The starting design is a 119-residue nanobody modelled against a helix-turn-helix transcriptional regulator from Enterobacteriaceae. All structures and binding effects described here are computed, and none was measured in a laboratory.

Target: MDSYKIAYLLSRIHEIEPLVYSLSVSTDITFTEKIKKIIESDLSRNWKLMDLRDILHMSEVSIRKKLEKENNNFNALVLDIRMHHAAKMITSTEKHINSIAYDVGYTSTSYFIRNFKSYFGITPKQFSLKVKRNN

Starting design: ELQLVESGGGLVQAGGSLTVSCAASGFTLSTGNSGWSRQAPGKERELVAAIFWDGLTLYADTVKGRFTISRDNAKNTLYLQMNSLKPEDTAMYYCAKYVARGNIAVNYWGQGTQVTVSG

Here is the predicted structure of the unmutated complex.
């Protein structure tokens, strides 16, 4: 097992509460952007709506309604974040696909590959061979 | 209701340029990921370009350096500028929104716009 990953995960857990406070006092970002930052602070976590309820001190209904006003929903947002970071990792690192799947919150590499292919239209392997970043 | 309406396709000579666009309604392009795919007759649909909410862009090897994806957030519209077009770029071009259904990712796309490149 990769010890730097354990240290990385522990450090991100300890950083959540200051991030949440900073986001809660900001008026310059959307509610969707606040949720994205929270999820990205612990990307490998199996995020549930009740986690946001507990972190934000808001009901799950209120969270859903605020996201709906911005034409979003929780499951779609988590999927977008996972696929975004997976694509970045594939193009910028030499990590194995199963490590990338775990790092973006999947417990099954096969589910990750299926979702990635559904999302991008090609497998993670094809993506690594055929797609280049342009930033 | 989610809608994606592609336009701007047409006939163009090899070496020419063309811009296709995709007007989106029922969702906000800037808060998610979107892209362009294409399908030539008898071939599988392939990724052409993607743009993420943070502005990161990705391109298929076959189009990098020739095609540019961009997004106008005020118009909620996605663009693909295609330069130095080749006959092999001939295809139906689809704007795609990547969505979740439950925990499963699915592509949602419009009816497409035909791009035909003659030699």
């Amino acid at each position: 097992m990769d010890s730097y990953k354990i240290a990385y995960l522990l450090s991100r857990i300890h950083e959540i509460e200051p991030l949440v406070y900073s986001l809660s006092v900001s008026t310059d970002i959307t509610f969707t952007e606040k949720i994205k930052k929270i999820i990205e602070s612990d990307l490998s976590r199996n995020w549930k709506l009740m986690d946001l309820r507990d972190i934000l001190h808001m009901s799950e209904v209120s969270i859903r309604k605020k996201l709906e006003k911005e034409n979003n929903n929780f499951n779609a947002l988590v999927l977008d974040i996972r696929m975004h970071h997976a694509a970045k990792m594939i193009t910028s690192t030499e990590k194995h696909i199963n490590s990338i799947a775990y790092d973006v919150g999947y417990t099954s590499t096969s589910y990750f590959i299926r979702n990635f292919k559904s999302y991008f239209g090609i497998t993670p392997k094809q993506f690594s061979l055929k797609v280049k970043r342009n930033n | 209701e989610l809608q994606l309406v592609e336009s701007g396709g047409g006939l163009v000579q090899a070496g020419g340029s063309l811009t296709v666009s995709c007007a989106a309604s029922g969702f906000t392009l800037s808060t998610g990921n979107s892209g362009w795919s294409r399908q030539a007759p008898g071939k599988e649909r392939e990724l052409v370009a993607a743009i993420f909410w943070d502005g990161l862009t990705l391109y298929a090897d076959t189009v990098k350096g020739r095609f540019t994806i961009s997004r106008d957030n005020a118009k909620n519209t996605l663009y693909l500028q295609m330069n130095s077009l080749k006959p092999e770029d001939t295809a139906m071009y689809y704007c795609a929104k990547y969505v979740a259904r439950g925990n499963i990712a699915v592509n949602y796309w419009g009816q497409g716009t035909q791009v035909t490149v003659s030699g």

Numbering runs sequentially along each chain, without an antibody scheme. The binder's three loops, CDR1 to CDR3, rest on the target's helices, while its residues 57, 59 and 61 pair backbone to backbone with the target's C-terminal stretch. Each variant changes the binder and is compared with the parent, the best design so far.

Problem: Asn33 in CDR1 hydrogen-bonds to the target's Tyr119 and Asp80 backbone, and the backbone of Asn103 in CDR3 bonds to target Asn115. True or false: N33K with N103W weakens predicted binding.

Solution: True, it becomes far weaker, with no reliable pose. Lysine may be too long for asparagine's hydrogen bonds, though the bulky tryptophan could equally be responsible.

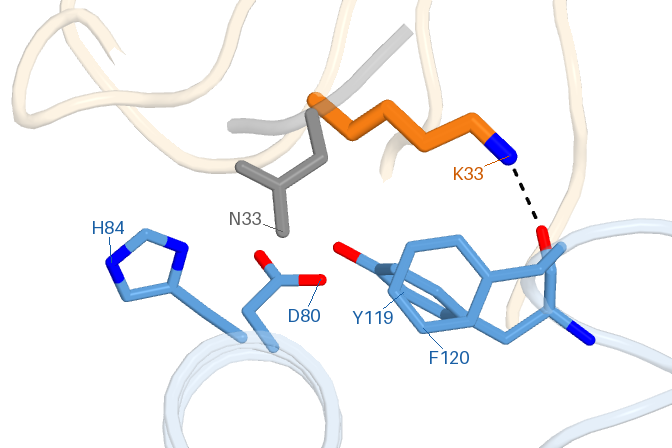
N33K beside target Asp80, His84, Tyr119 and Phe120, with the old side chain gray, the new one orange and target residues blue. The close-ups each come from a single predicted structure, whose polar contacts are dashed; the text goes by what most predictions agree on, which may be fewer bonds.

Problem: Gly26 in CDR1 grazes target Asn71, and Ala105 in CDR3 nestles against target Leu79, Ser118 and Tyr119. Would dropping G26N with A105N mean missing a better binder?

Solution: No, predicted binding declines steeply, and the binder's placement becomes uncertain. Asparagine may crowd alanine's niche, but the two effects cannot be separated.

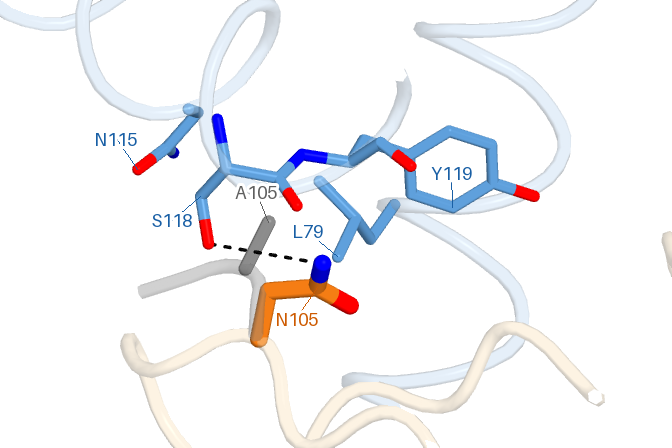
A105N among target Leu79, Asn115, Ser118 and Tyr119.

Problem: Phe52 in CDR2 lies against the target's His84, Ala87 and Phe120. Indicate whether F52S raises, lowers or preserves predicted binding.

Solution: It lowers it greatly, leaving no dependable pose. Small, polar serine probably cannot cover the largely nonpolar patch beneath the ring.

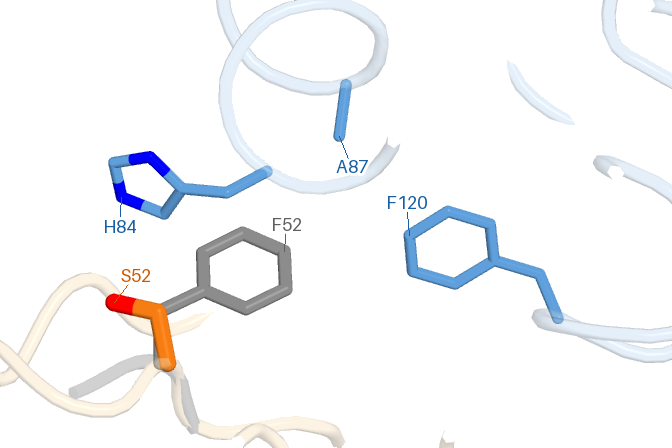
F52S laid onto the parent's pose, with target His84, Ala87 and Phe120.

Problem: In CDR2, Leu56 touches target Lys88, while Tyr59 pairs with the target's Lys132 backbone and rests on Asn134. True or false: L56F with Y59R makes a weaker binder.

Solution: False, it is predicted to bind more strongly and becomes the parent. Phe56 reaches target Arg133 as well as Lys88, and Arg59 keeps tyrosine's contacts while adding packing against Lys132. Binder Thr57 gains a hydrogen bond to Asn134, although binder Lys64 lets go of Lys132 and Arg133. An aromatic ring suits positively charged neighbours, but either change could supply the gain.

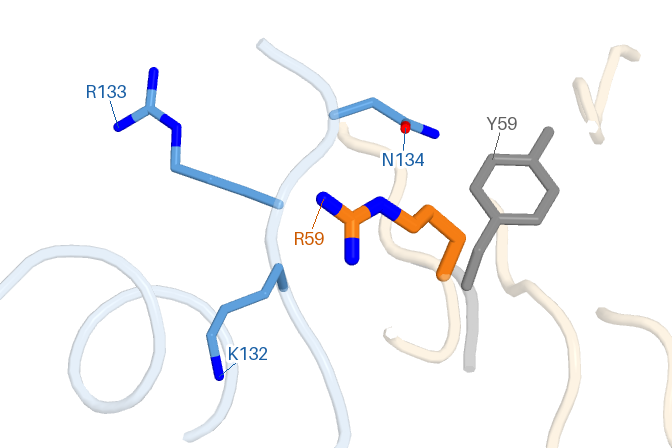
Y59R beside target Lys132, Arg133 and Asn134.

Problem: In CDR2, Trp53 covers target Lys36, Asp80, Ile81 and His84, while Asp54 hydrogen-bonds to His84 and forms a salt bridge with target Lys88. Would skipping W53K with D54Q forfeit a better binder?

Solution: No, computed binding is far worse, and no clear pose emerges. Losing a broad ring and a charge pair together is a plausible cause.

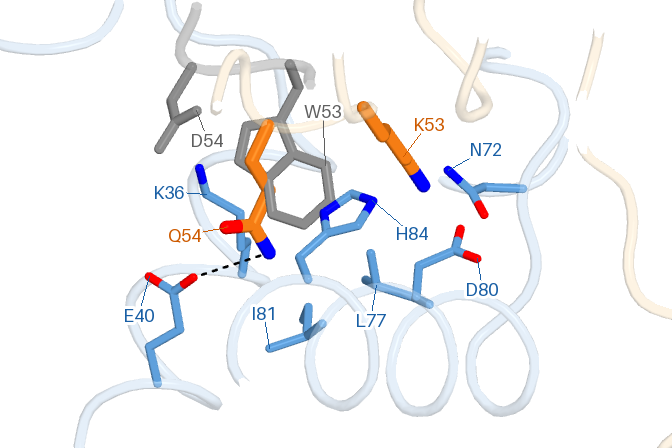
W53K and D54Q with target Lys36, Glu40, Asn72, Leu77, Asp80, Ile81 and His84.

Problem: Phe52 contacts target His84, Ala87 and Phe120, and Tyr98 in CDR3 leans on target Tyr119. Does F52L with Y98L raise, lower or preserve binding?

Solution: It sharply lowers predicted binding, and the contacts are unresolved. Leucine is hydrophobic but has no flat face, so ring shape may matter at one or both sites.

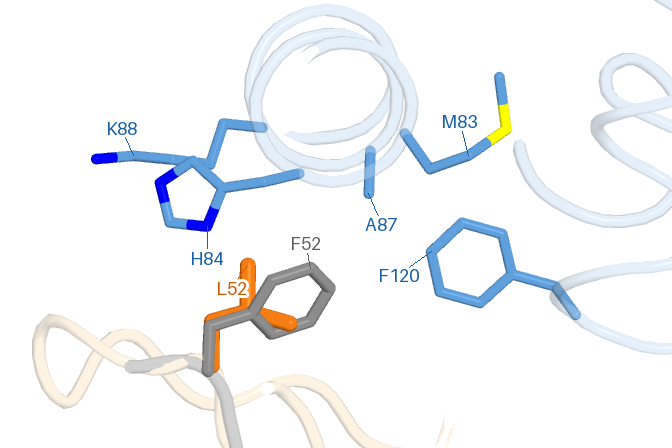
F52L near target Met83, His84, Ala87, Lys88 and Phe120.

Problem: Asp54 engages target His84 and Lys88, and Ala100 in CDR3 sits on target Ala76 and Leu79. True or false: D54P with A100P weakens predicted binding.

Solution: True, by a wide margin, with no settled pose. Proline restricts the backbone and could distort either loop, besides removing the charge at position 54.

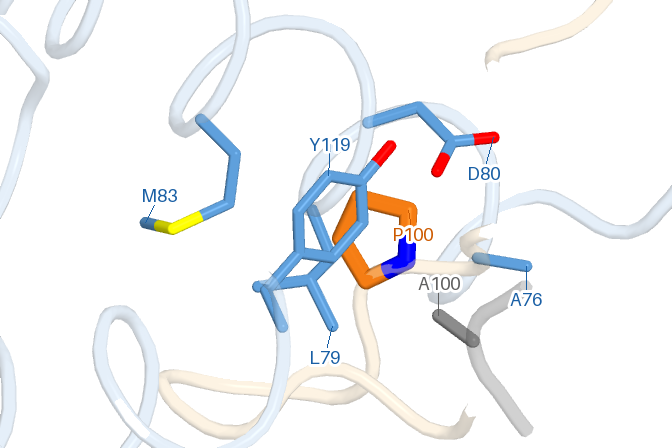
A100P laid onto the parent's pose, with target Ala76, Leu79, Asp80, Met83 and Tyr119.

Problem: Val99 in CDR3 makes no lasting contact with the target. Would leaving out V99G mean missing a better binder?

Solution: Yes, it is predicted to bind better and becomes the parent. Gly99 only brushes target Leu79, Asp80 and Tyr119, but binder Asn107 gains a hydrogen bond to the Tyr119 backbone. Glycine's small size and flexibility may let the loop settle more snugly.

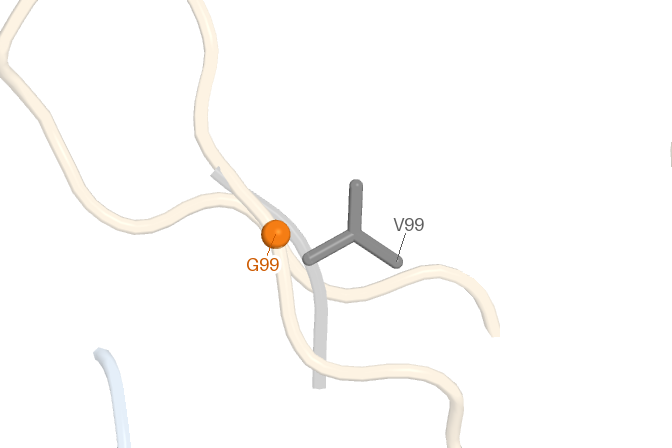
V99G, with no target residue near enough to be drawn.

Problem: Gly26 skims target Asn71, and Phe56 rests against target Lys88 and Arg133. Indicate whether G26E with F56K raises, lowers or preserves binding.

Solution: It lowers expected binding drastically, and no trustworthy pose remains. Lys56 may be repelled by its positive neighbours, though losing Gly26 could also contribute.

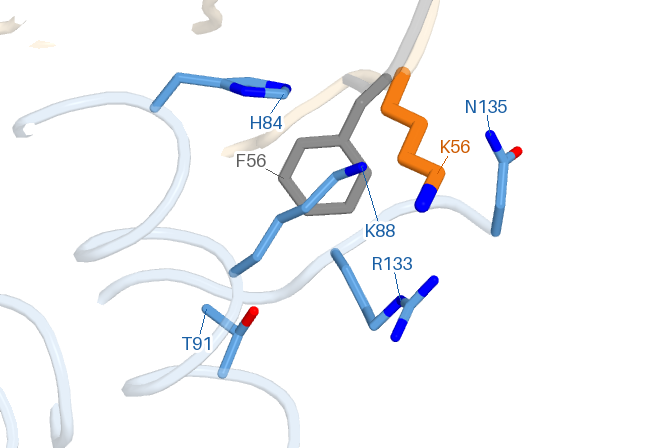
F56K laid onto the parent's pose, with target His84, Lys88, Thr91, Arg133 and Asn135.

Problem: Leu58 in CDR2 fits against target Phe127, Val131 and Arg133, while Gly99 lightly meets target Leu79, Asp80 and Tyr119. True or false: L58Y with G99L makes a weaker binder.

Solution: True, it is modelled as much weaker. Tyr58 retains only Phe127, and Leu99 has no stable contact. In the binder's framework, Leu47 gains target Ile122, but Asp61 loses its backbone bond to target Lys130 and its packing against Lys132. Binder Ala105 switches its backbone bond from target Asn115 to Ser118. Added bulk at either site may shift the binder.

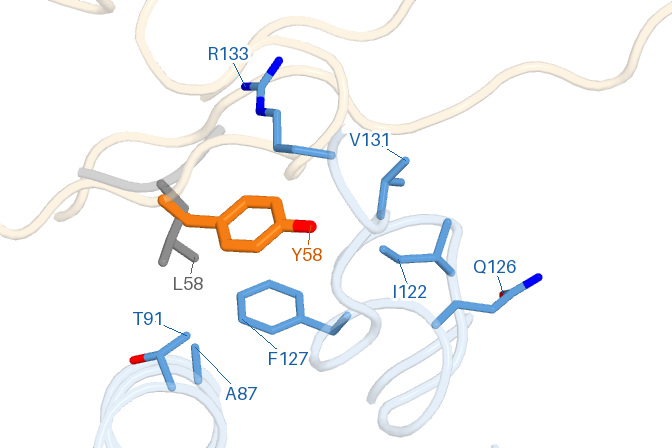
L58Y among target Ala87, Thr91, Ile122, Gln126, Phe127, Val131 and Arg133.

Problem: Gly32 in CDR1 just reaches target Asp80. Would discarding G32Y cost a better binder?

Solution: No, predicted binding falls heavily, without a definite pose. The position may lack room for a ring or need a backbone shape that favors glycine.

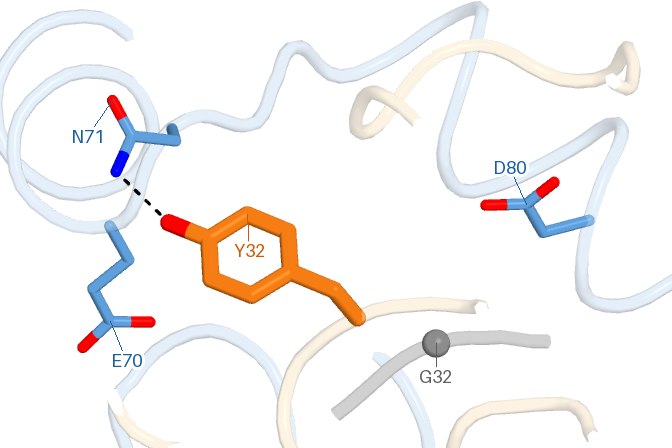
G32Y near target Glu70, Asn71 and Asp80.

Problem: Arg59 hydrogen-bonds to the target's Lys132 backbone and Asn134, and Asn107 in CDR3 bonds to the target's Tyr119 backbone. Does R59Y with N107Q raise, lower or preserve binding?

Solution: It greatly lowers computed binding and leaves the pose in doubt. The starting design accommodates Tyr59, which casts suspicion on Gln107, but this pair cannot settle the matter.

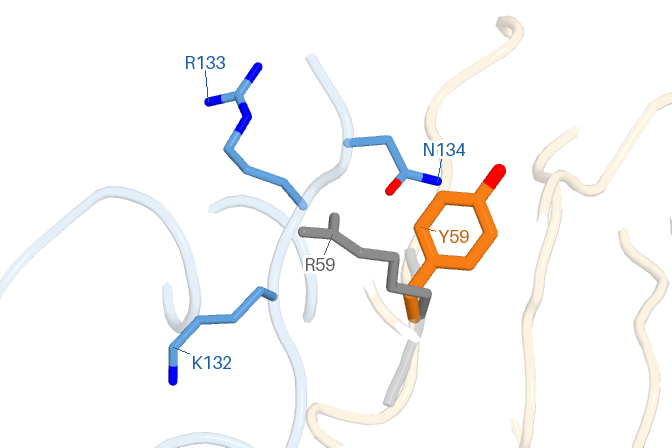
R59Y laid onto the parent's pose, with target Lys132, Arg133 and Asn134.

Problem: In CDR2, Thr57 and Arg59 pair with the target's backbone at Asn134 and Lys132 respectively. True or false: T57Q with R59W weakens predicted binding.

Solution: True, severely. Gln57 holds no persistent contact, and Trp59 merely grazes target Val131. Both pairings disappear, suggesting that ill-fitting side chains can disrupt even bonds made by the backbone.

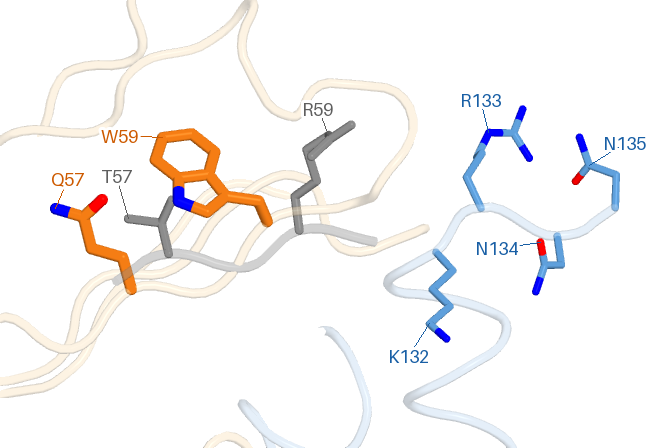
T57Q and R59W beside target Lys132, Arg133, Asn134 and Asn135.

Problem: Asn33 links target Asp80 and Tyr119, and Gly102 in CDR3 brushes target Asn75. Would dropping N33Y with G102A mean missing a better binder?

Solution: No, modelled binding is far poorer, with no reliable placement. Like lysine, tyrosine may be too large for position 33, although neither is tested alone.

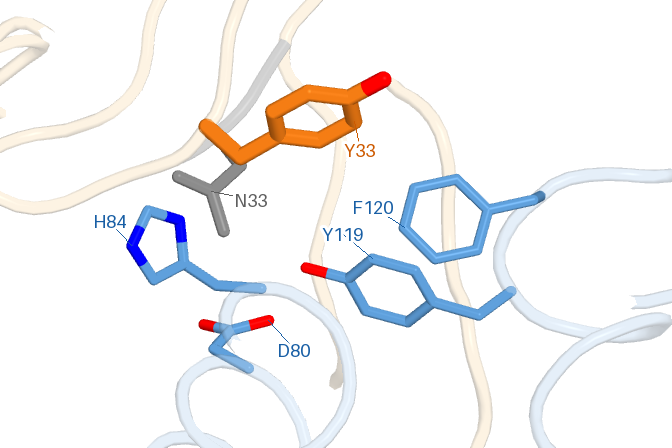
N33Y with target Asp80, His84, Tyr119 and Phe120.

Problem: Phe52 rests on target His84 and Phe120, and Trp53 spans target Lys36, Asp80, Ile81 and His84. Indicate whether F52E with W53D raises, lowers or preserves predicted binding.

Solution: It lowers it steeply, and no convincing pose survives. The acids probably sacrifice ring packing while bringing negative charge near the target's Asp80.

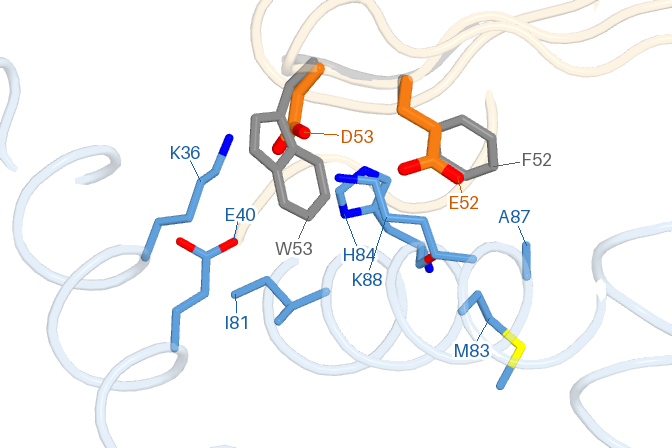
F52E and W53D laid onto the parent's pose, with target Lys36, Glu40, Ile81, Met83, His84, Ala87 and Lys88.

Problem: Asp54 bonds to target His84 and Lys88, while Ile104 in CDR3 skims target Leu79, Tyr111 and Asn115. True or false: D54W with I104L makes a weaker binder.

Solution: True, it is predicted to be far weaker, and its pose is unclear. Every replacement of Asp54 so far removes the salt bridge, a possible shared cause, but each comes with another change.

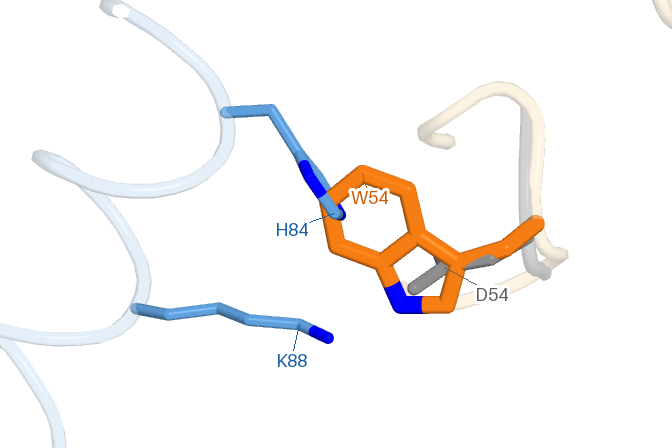
D54W laid onto the parent's pose, with target His84 and Lys88.

Problem: Asn107 hydrogen-bonds to the backbone of target Tyr119. Would passing over N107Q on its own forfeit a better binder?

Solution: No, expected binding drops sharply, with no firm pose. Glutamine carries the same amide one carbon farther out, probably spoiling the bond's geometry. This change could by itself explain the earlier loss alongside R59Y.

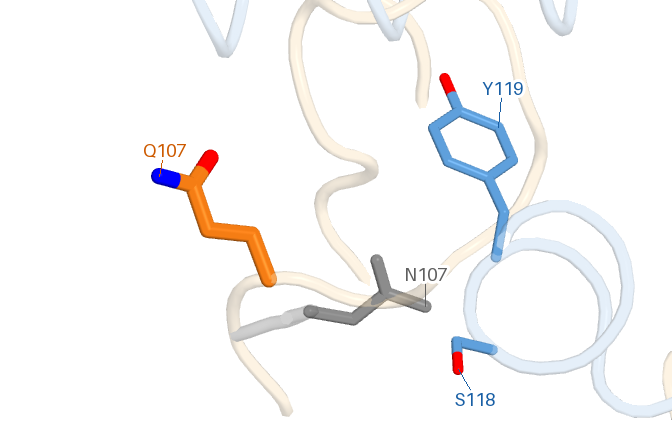
N107Q laid onto the parent's pose, with target Ser118 and Tyr119.

Problem: Thr57 hydrogen-bonds to target Asn134, and Leu58 contacts target Phe127, Val131 and Arg133. Does T57S with L58I raise, lower or preserve binding?

Solution: It raises predicted binding greatly, and both changes are kept. Ser57 retains the Asn134 bonds, and its backbone and that of binder Gly55 now bond to target Asn135. Ile58 keeps Phe127 and Val131 but leaves Arg133. Binder Phe56 gains target Ala87, while binder Asp61 stops packing against target Lys132. A smaller hydroxyl side chain and a reshaped hydrophobic one may seat the target's tail more closely, though neither can be credited alone.

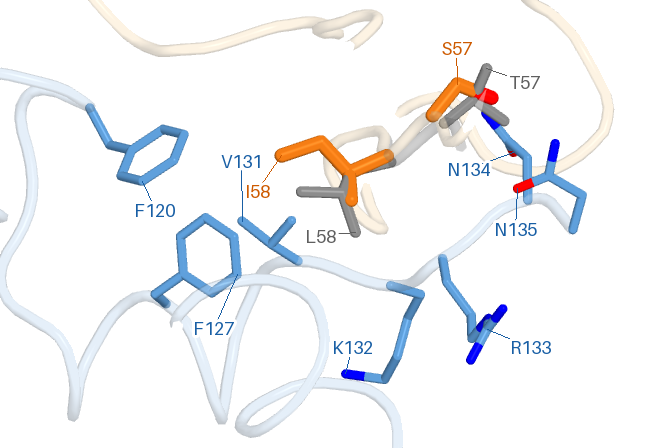
T57S and L58I with target Phe120, Phe127, Val131, Lys132, Arg133, Asn134 and Asn135.

This variant is the best overall. It carries L56F, T57S, L58I, Y59R and V99G, and is predicted to bind far better than the starting design.

Final design: ELQLVESGGGLVQAGGSLTVSCAASGFTLSTGNSGWSRQAPGKERELVAAIFWDGFSIRADTVKGRFTISRDNAKNTLYLQMNSLKPEDTAMYYCAKYGARGNIAVNYWGQGTQVTVSG

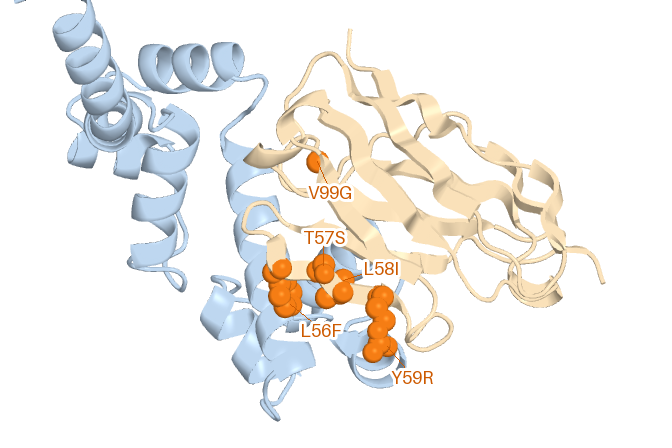
The whole final complex, with the target pale blue, the binder pale orange and side chains that differ from the start as orange spheres.

Against the target's helices, the predictions favor aromatic rings flanked by short polar side chains. Binder Phe52 and Trp53 cover the surface around target His84, and binder Tyr98 meets target Tyr119. The binder's Asp54 complements target Lys88, while its Asn33 and Asn107 hydrogen-bond to the target's backbone. In CDR3, the models favor glycine at 99 and retain small alanines at 100 and 105. Single changes give the clearest support for binder Gly32, Phe52, Gly99 and Asn107; the other preferences rest on paired changes.

Along the target's C-terminal stretch, the predictions favor intact backbone pairing through binder positions 57, 59 and 61, with an aromatic at 56, a small hydroxyl side chain at 57, a branched aliphatic at 58 and arginine at 59. They argue against removing the central rings or the acid at 54, placing positive charge at 56, putting bulky side chains at 32, 33, 57, 58 or 99, and lengthening Asn107 by even one carbon.